# Shaping a minibinder to the helical face of an SCP2 domain

The surface this binder covers is largely helical and hydrophobic, with isoleucine, leucine and phenylalanine side chains interspersed with lysines and arginines. It belongs to an SCP2 domain-containing protein from Bacillota, and the sequence shown may be just one domain of that protein.

Target sequence: MKFRRLITGIGLKFLGKGLVSCSKIEKAIQKELEFYEDGFIIELKVFNTDTQVAVEKVGNNFKYLGSNYNRAPDLSIAFKSYEAALMLILGQIGVYEGYAQHRFIVKGDLIASMPFIRILYYVEAYLFPKIISKKILKEIPKLSSNKIKAYIRLIA

Starting binder, a helical miniprotein of 77 residues: EEELRREVKPFVKEMRDNPKALARLLLAVLSNNEIRLARILYEELEEAFPGNPFFRPFLEAVKEELEEAERRERRRR

Folding the sequences together gives this model.
Amino acid sequence: MKFRRLITGIGLKFLGKGLVSCSKIEKAIQKELEFYEDGFIIELKVFNTDTQVAVEKVGNNFKYLGSNYNRAPDLSIAFKSYEAALMLILGQIGVYEGYAQHRFIVKGDLIASMPFIRILYYVEAYLFPKIISKKILKEIPKLSSNKIKAYIRLIA
Amino acid sequence: EEELRREVKPFVKEMRDNPKALARLLLAVLSNNEIRLARILYEELEEAFPGNPFFRPFLEAVKEELEEAERRERRRR
């Protein structure tokens, strides 16, 4: 129980930082961000816990707010359990599969959730660096040439 | 550290049929500068997947990053 909470928190921070990095280099994400006004805050969390992370739309990018933010989110995506969160974070299920299977709760405008779900799909595809395996990379959706840059920024 | 390893070993065993998930976890741990957990997870993955062609190039790259992160941590003392 404590261990799954720990790694879920780490995983959410990783995903939040991935959102920021990928927003700086992936035009598909930047286009999805046009739906939101500047200052729009999106939270990812485990429902009824303090295991959470948030990002803010600033210009065409995300700004990382971390896990300890005082500002109320405009959209909250809450996983129903640590296990549900880990399944998505670790790639055991796809983003659209998790959404269709009702593994997370949307608080806020449901219409506003759809551009973010598409953004998560792009980010999940970028978080898997080419150096892991050619076989696995052939299964990943088409990605921009900036995949290596996103990986390097996340590691550095 | 001994307590953390007791948690990591069963988790790696539980997830051994999903090497992509384990690789992703190690990257996330390292990227968040959780150096102690990263070292333990690296060691458990190397033990669980000896000579695995999927993991070998990945673990070699991670080892370099992990050693550099550990050197930076020692210099901060």
């Amino acid at each position: 129980m404590k261990f799954r909470r720990l790694i879920t928190g780490i995983g959410l921070k990783f995903l939040g930082k991935g959102l920021v990095s990928c927003s700086k280099i992936e035009k598909a994400i930047q286009k999805e961000l046009e739906f939101y006004e500047d200052g729009f805050i999106i939270e990812l969390k485990v429902f009824n816990t303090d295991t959470q992370v948030a990002v803010e739309k600033v210009g065409n990018n995300f700004k990382y707010l971390g896990s300890n933010y005082n500002r109320a989110p405009d959209l909250s995506i809450a996983f129903k359990s640590y296990e549900a969160a880990l399944m998505l974070i670790l790639g055991q299920i796809g983003v659209y599969e998790g959404y269709a299977q009702h593994r997370f709760i949307v608080k806020g405008d449901l219409i506003a959730s759809m551009p973010f779900i598409r953004i998560l799909y792009y980010v999940e595809a970028y978080l898997f660096p080419k150096i892991i395996s050619k076989k696995i990379l052939k299964e990943i959706p088409k990605l921009s040439s900036n995949k290596i840059k996103a990986y390097i920024r996340l590691i550095a | 550290e001994e307590e953390l390893r007791r948690e990591v070993k069963p988790f790696v065993k539980e997830m051994r049929d999903n090497p992509k998930a384990l690789a992703r976890l190690l990257l996330a741990v390292l990227s968040n500068n959780e150096i102690r957990l990263a070292r333990i997870l690296y060691e458990e993955l190397e033990e669980a997947f000896p000579g695995n062609p999927f993991f070998r190039p990945f673990l070699e790259a991670v080892k370099e990053e992990l050693e550099e992160a550990e050197r930076r941590e020692r210099r901060r003392r």

Every structure and binding effect described here is a computational prediction, not a measurement. Each round adds mutations to the reference, meaning the best design so far, and compares the result with it. Mutations always refer to the binder.

## Helices 1 and 2 and their neighbours

Round 1 introduces E7R and E14I in helix 1, and the variant is predicted to be a much weaker binder than the starting design. Binder residue 7 lies against target Phe3 as either glutamate or arginine. Binder Glu14, however, forms a salt bridge with target Arg4, whereas isoleucine finds no lasting partner. Binder Phe11 also loses touch with that arginine, although the backbone of binder Ser31 gains a hydrogen bond to target Lys17. Making the helix more positive beside a target arginine is a plausible cause, and the starting design remains the reference.

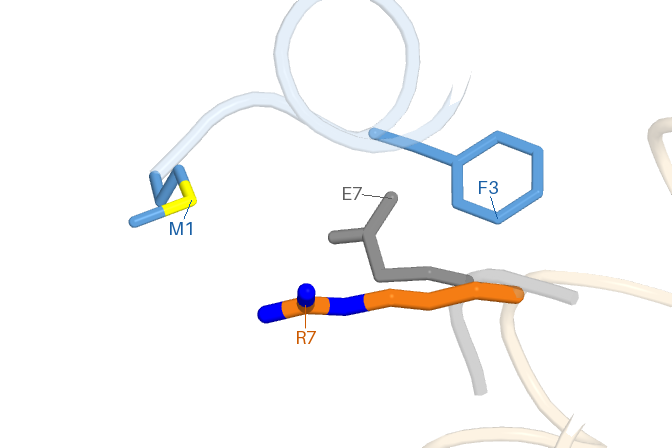
E7R is shown with the old side chain in gray, the new one in orange, and target Met1 and Phe3 in blue. Each close-up shows one of several predicted models, with close polar atoms joined by dashes; the discussion ignores those that don't recur across predictions.

In round 2, incorporating V29W and N32W into helix 2 is expected to reduce affinity sharply. Both original residues rest on target Ile10, and binder Asn32 also hydrogen-bonds to that residue's backbone and to target Lys17. The variant cannot be placed reliably on the target, so its contacts are unknown. Two tryptophans may simply be too bulky here, and neither is kept.

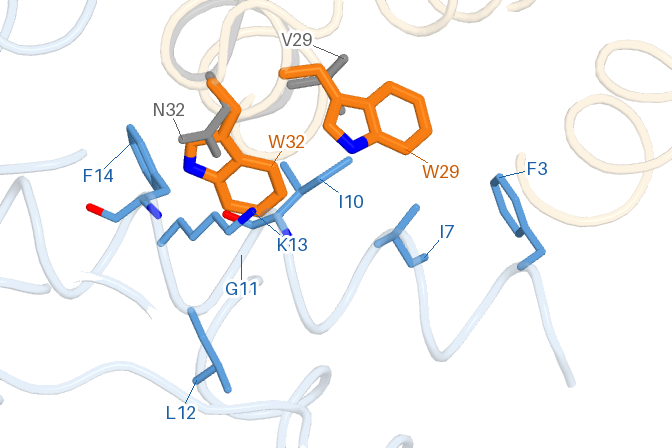
V29W and N32W are overlaid on the earlier design's pose, near target Ile7, Ile10 and Phe14.

Round 3 tests the L37I and F54W form, which is modelled to perform worse than the reference. In helix 3, binder Leu37 only grazes the target, while isoleucine meets target Leu6. In helix 4, residue 54 trades target Ser133 for Leu137 and Lys138. Binder Glu7, Pro57 and Phe58 gain contacts too, while binder Ala21 leaves target Leu90. These changes do not readily explain the decline, and the pair is dropped.

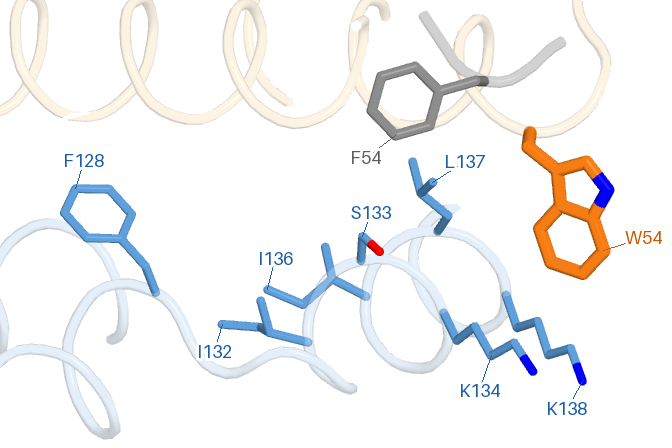
F54W appears with target Ser133, Leu137 and Lys138.

With N18G and L37K, the round 4 variant is predicted to be a far weaker binder. Binder Asn18 sits in a loop at the edge of target Gln92, and binder Leu37 faces target Phe3, Leu6, Ile7 and Ile10. No dependable bound arrangement emerges for the variant. Burying a lysine among those hydrocarbon side chains would probably be costly, and glycine may loosen the loop. The reference stands.

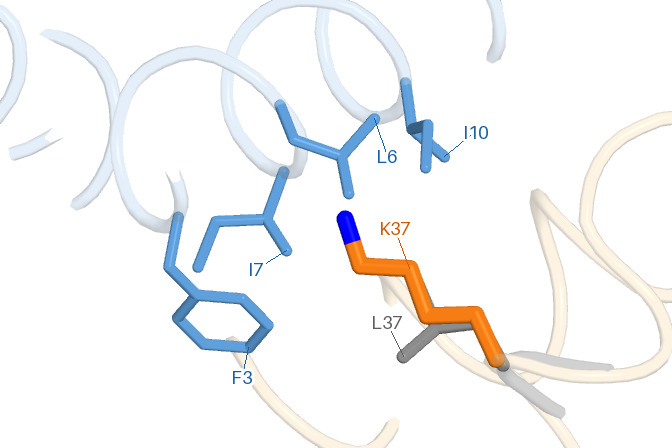
L37K is superimposed on the earlier design's pose, beside target Phe3, Leu6, Ile7 and Ile10.

In round 5, incorporating E7G and A28I is expected to boost affinity. In helix 2, binder Ala28 reaches only target Phe14, while isoleucine extends to target Ile10 and Phe128 as well. Glycine at position 7 gives up most of the contact with target Phe3. The binder also shifts on the surface, and its Ala21 parts from target Leu90. Better filling of a hydrophobic hollow is a reasonable explanation, though the two mutations cannot be separated. Both enter the new reference.

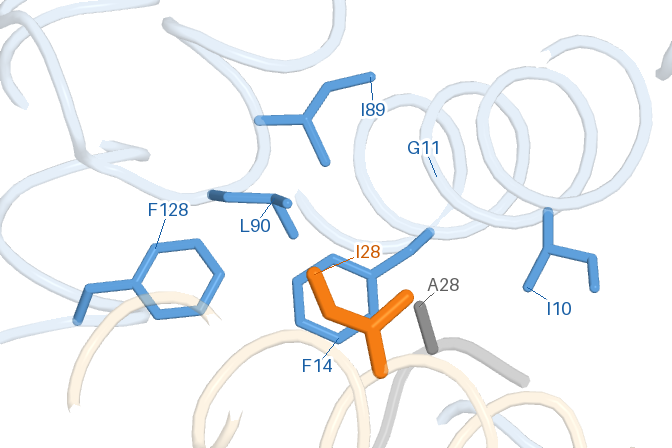
A28I is drawn among target Ile10, Phe14, Ile89 and Phe128.

Round 6 gives the L37Y and A61Q form, computed to perform much worse than this reference. Tyrosine presses against target Phe3 and Leu6, which leucine only brushes. In helix 4, binder Ala61 lightly touches target Ile136, whereas glutamine lies on target Ile148. Both mutations bring larger, more polar groups to hydrophobic surfaces, which may cost more than the added contact returns. They are discarded.

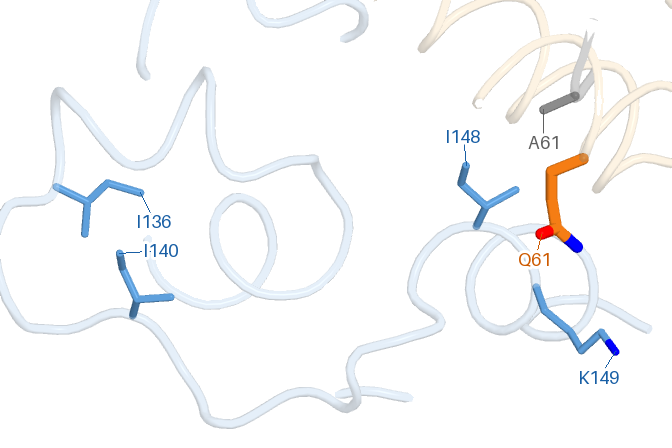
A61Q is seen near target Ile136, Ile140 and Ile148.

Round 7 combines F11Y and N32T, yielding a predicted stronger binder. Binder Tyr11 keeps the aromatic contact with target Phe3, Arg4 and Ile7, though not with Leu90. Binder Thr32 gives up asparagine's hydrogen bond to the backbone of target Ile10, but still rests on that residue and adds target Lys13 and Phe14. A compact side chain bearing a methyl group may suit this patch, although either mutation could be responsible. This variant becomes the reference.

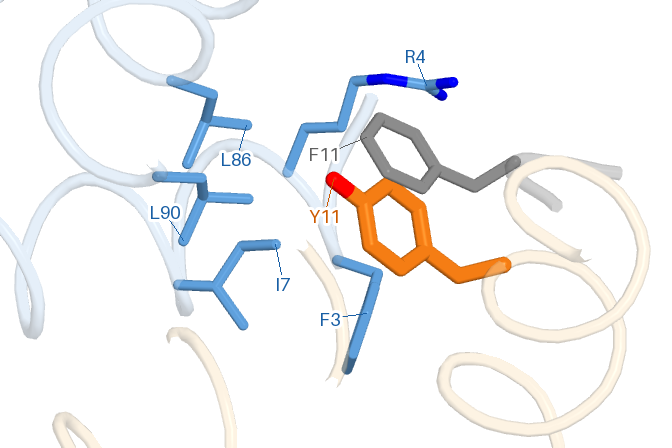
F11Y is shown with target Phe3, Arg4, Ile7 and Leu90.

## Helix 4 and the helix 1 flank

In round 8, incorporating M15L and F55E is predicted to reduce affinity. Binder residue 15 stays marginal, skimming target Gln92 and, as leucine, Leu90. Binder Phe55 has no persistent target contact, while glutamate meets target Ile136, and binder Ala61 gains target Ser145. A charge beside isoleucine may be unfavorable, or the mutations may disturb the binder's own core. Neither is retained.

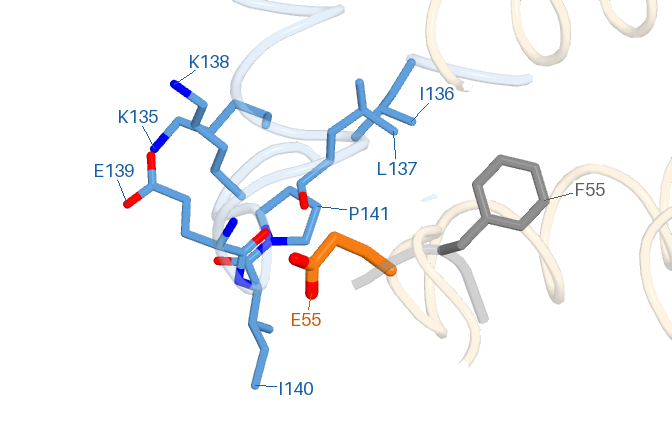
F55E appears alongside target Ile136, Leu137 and Lys138.

The E14Q and F54H form of round 9 is modelled to perform on a par with the reference. Binder Gln14 replaces the salt bridge to target Arg4 with a hydrogen bond. Binder His54 keeps phenylalanine's contact with target Leu137 and adds target Lys138, hydrogen-bonding to its backbone. Together with round 1, this suggests that a neutral polar partner may be enough for the target arginine. With no clear gain, the reference is unchanged.

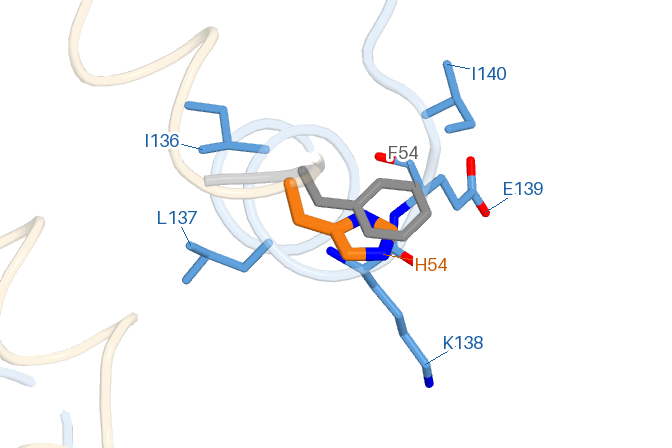
F54H is drawn beside target Leu137, Lys138 and Ile140.

Round 10 pairs V8L with A61I, and the variant is computed to be a much weaker binder. Binder residue 8 touches target Phe3 before and after. Binder Ala61 lies just within reach of target Ser145 and Ile148, and isoleucine bears directly on the latter. Since both polar and nonpolar enlargements at position 61 accompany large losses, crowding is a possible cause, though neither is tested alone. The pair is set aside.

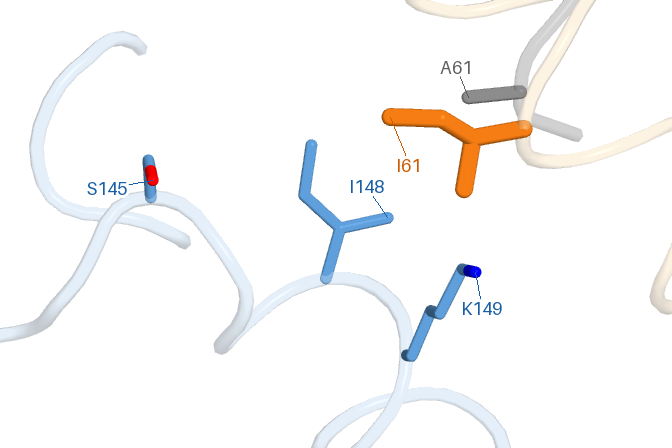
A61I is shown near target Ser145, Ile148 and Lys149.

In round 11, incorporating E3D and F55W is not expected to alter affinity appreciably. Neither binder position holds a stable contact with the target, before or after. Swapping acid for acid and aromatic for aromatic away from the contact surface appears to be tolerated, and the reference stays.

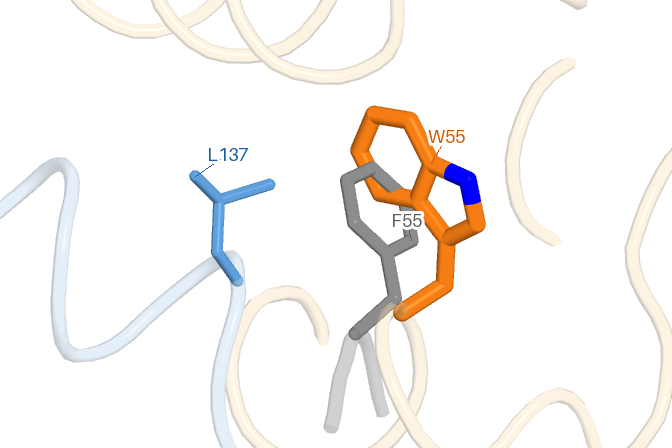
F55W is pictured with target Leu137.

## The central helix and the surrounding patches

Round 12 produces the S31P and F54I form, predicted to perform worse than the reference. Binder Ser31 contacts target Phe14 and Ile155, but proline keeps only the latter. Binder residue 54 remains on target Leu137. Proline lacks the backbone hydrogen that helical hydrogen bonding uses, so it may distort helix 2, though losing the ring at position 54 could also matter. Neither mutation goes forward.

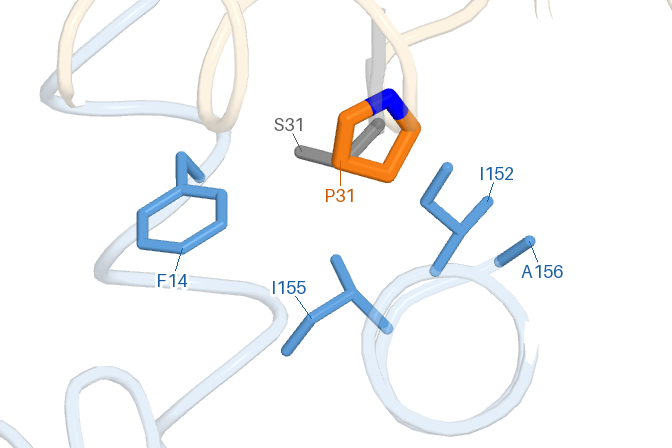
S31P appears with target Phe14, Ile152 and Ile155.

Carrying Y11H and F54W, the round 13 variant is a weaker binder in the prediction. Binder His11 holds target Phe3 and Ile7 but loses Arg4. Tryptophan moves the contact of residue 54 from target Leu137 to Ile140, and binder Arg24 lets go of target Gly91. The smaller ring at position 11 may cover its patch less well, but F54W also accompanies the decline in round 3. Both are rejected.

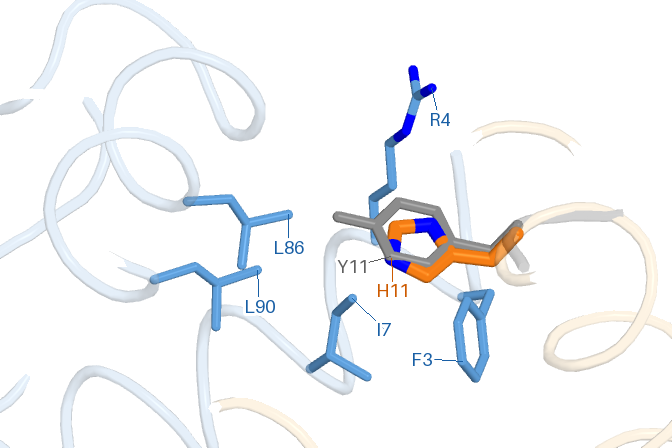
Y11H is seen beside target Phe3, Arg4 and Ile7.

In round 14, incorporating L37W and F55R is expected to reduce affinity greatly. Binder Trp37 engages target Phe3, Leu6, Ile7 and Ile10, all of which leucine only skims. Arginine at position 55 makes a glancing new contact with target Lys138, and binder Glu65 loses target Ile152. The large ring might wedge the partners apart, or arginine might unsettle helix 4. More contact at one position need not mean a better fit overall, and the reference holds.

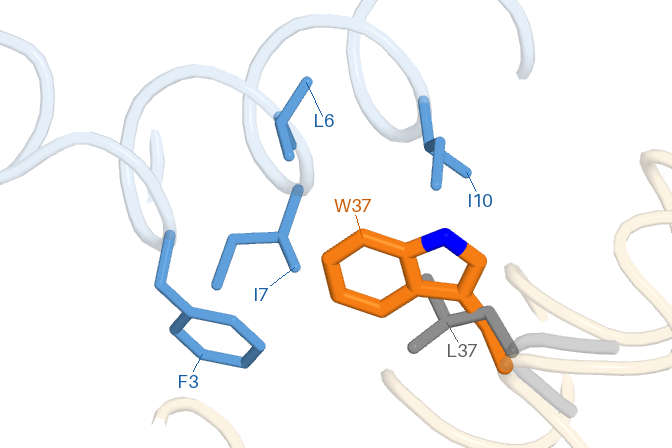
L37W is drawn with target Phe3, Leu6, Ile7 and Ile10.

The K20T and P57F form in round 15 is computed to perform about as well as the reference. In helix 2, residue 20 switches from target Ser133 to Leu137. In helix 4, residue 57 switches from target Ile140 to Leu143, and binder Ala61 picks up target Ser145. These look like even trades, and they are not adopted.

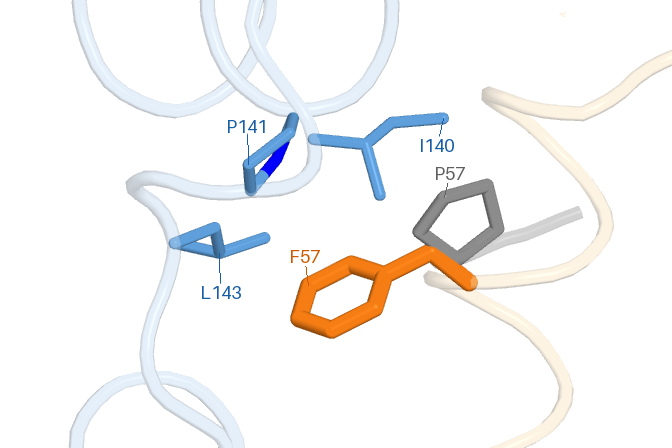
P57F is shown near target Ile140, Pro141 and Leu143.

Round 16 brings F55L and E68N, both in helix 4, for a variant predicted to be an equally effective binder. Position 55 still has no regular target partner, and position 68 loses its faint contact with target Lys149 and Arg153. Binder Arg24 gains a hydrogen bond to the backbone of target Leu90. The peripheral glutamate seems to contribute little, and the reference is retained.

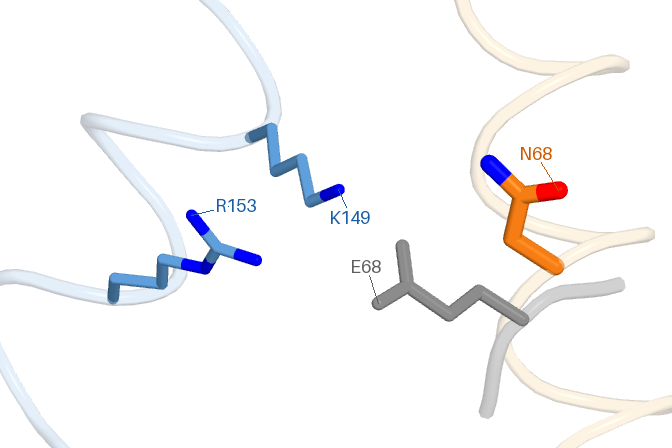
E68N appears beside target Lys149 and Arg153.

In round 17, incorporating R24N and P57G is expected to leave affinity about the same. Binder Arg24 lies along target Leu90, Gly91 and Phe128. Asparagine exchanges target Gly91 for Ile132 and hydrogen-bonds to the backbone of target Leu90. Glycine at position 57 forfeits proline's contact with target Ile140. The effects may cancel or may both be small, and neither mutation is kept.

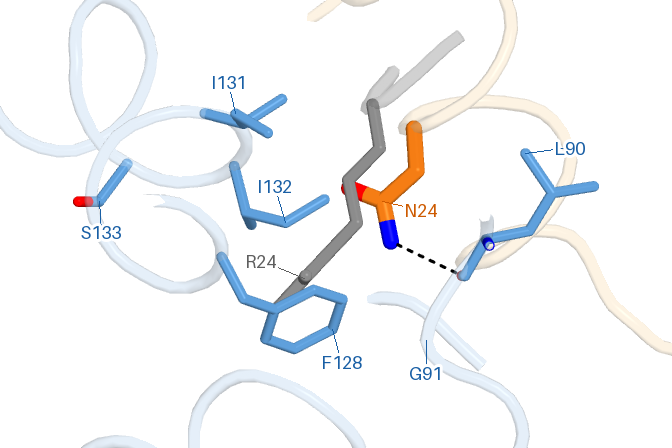
R24N is pictured among target Leu90, Gly91, Phe128 and Ile132.

Round 18 tests the M15P and L27M form, modelled to perform far worse than the reference. Binder Met15 scarcely reaches target Gln92, while binder Leu27 sits against target Tyr151. The variant's position on the target is too uncertain to reveal new contacts. Proline may disrupt helix 1, and flexible methionine may fit the tyrosine less snugly. Both are dropped.

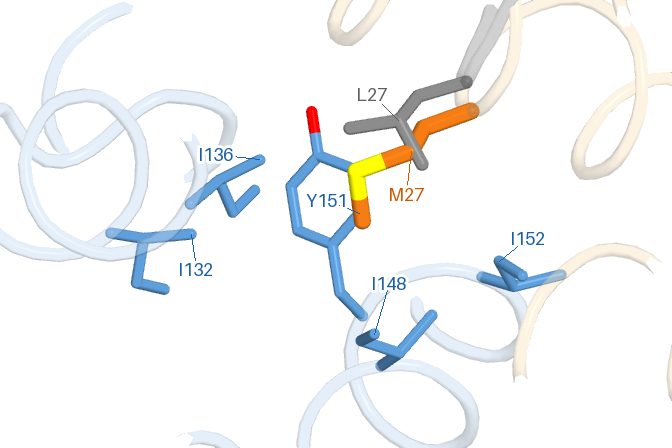
L27M is laid over the earlier design's pose, near target Ile148, Tyr151 and Ile152.

## The binder's N terminus and the start of helix 3

With E1S and I35V, the round 19 variant is predicted to be a stronger binder. Neither position makes a sustained contact with the target in either form, so the contacts do not explain the gain. An indirect effect through the binder's own structure is possible. Both mutations are carried forward.

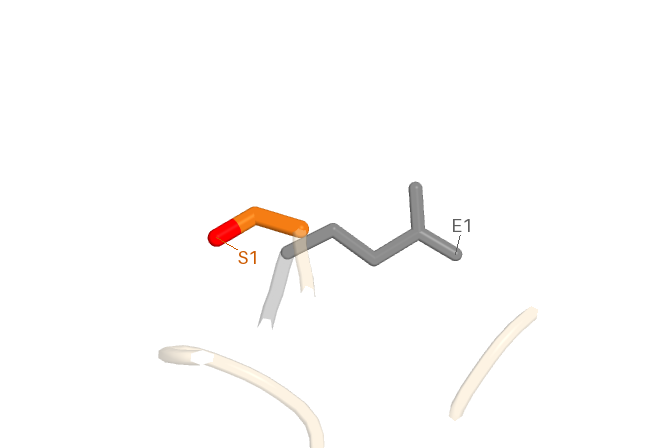
E1S is shown with no target residue close enough to be drawn.

## The interface as a whole

The round 19 variant is the best design overall. It carries E1S, E7G, F11Y, A28I, N32T and I35V, has a confidently modelled interface, and is predicted to bind far better than the starting design.

Final sequence: SEELRRGVKPYVKEMRDNPKALARLLLIVLSTNEVRLARILYEELEEAFPGNPFFRPFLEAVKEELEEAERRERRRR

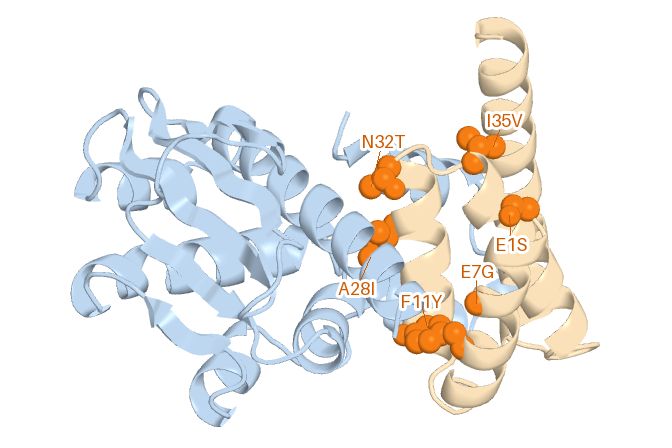
The whole final complex shows the target in pale blue, the binder in pale orange, and side chains that differ from the start as orange spheres.

The predictions favor a binder whose helix 2 lays modestly sized side chains across the target's hydrophobic centre. In the final design, binder Ile28 meets target Phe14 and Ile89, and binder Thr32 meets target Ile10 and Phe14. These branched residues each arrive with a second mutation, so their individual benefit is inferred. Around them, binder Leu25 covers target Ile7 and Leu90, binder Leu27 covers target Tyr151 and Ile152, and the small binder Ser31 fits against target Phe14 and Ile155.

On helix 1, the favored arrangement is a large aromatic ring at position 11, over target Phe3, Arg4 and Ile7, with an acid or amide at position 14 to partner the arginine. In helix 3, leucine remains the preferred residue at position 37, beside target Phe3. On helix 4, the predictions favor phenylalanine or histidine at position 54 against target Leu137, and alanine at position 61 against target Ile148. Binder Glu65 adds a salt bridge to target Arg153. Binder positions 20, 24, 57 and 68 appear more forgiving, as does position 55 while it stays hydrophobic.

Because all mutations come in pairs, the cautions are also inferences. The predictions argue against tryptophan at binder positions 29, 32 and 54, charge or aromatic bulk at 37, larger side chains at 61, charge at 55, and proline at helical positions 15 and 31. They favor a close hydrophobic fit on intact helices, with polar partners for the target's flanking arginines.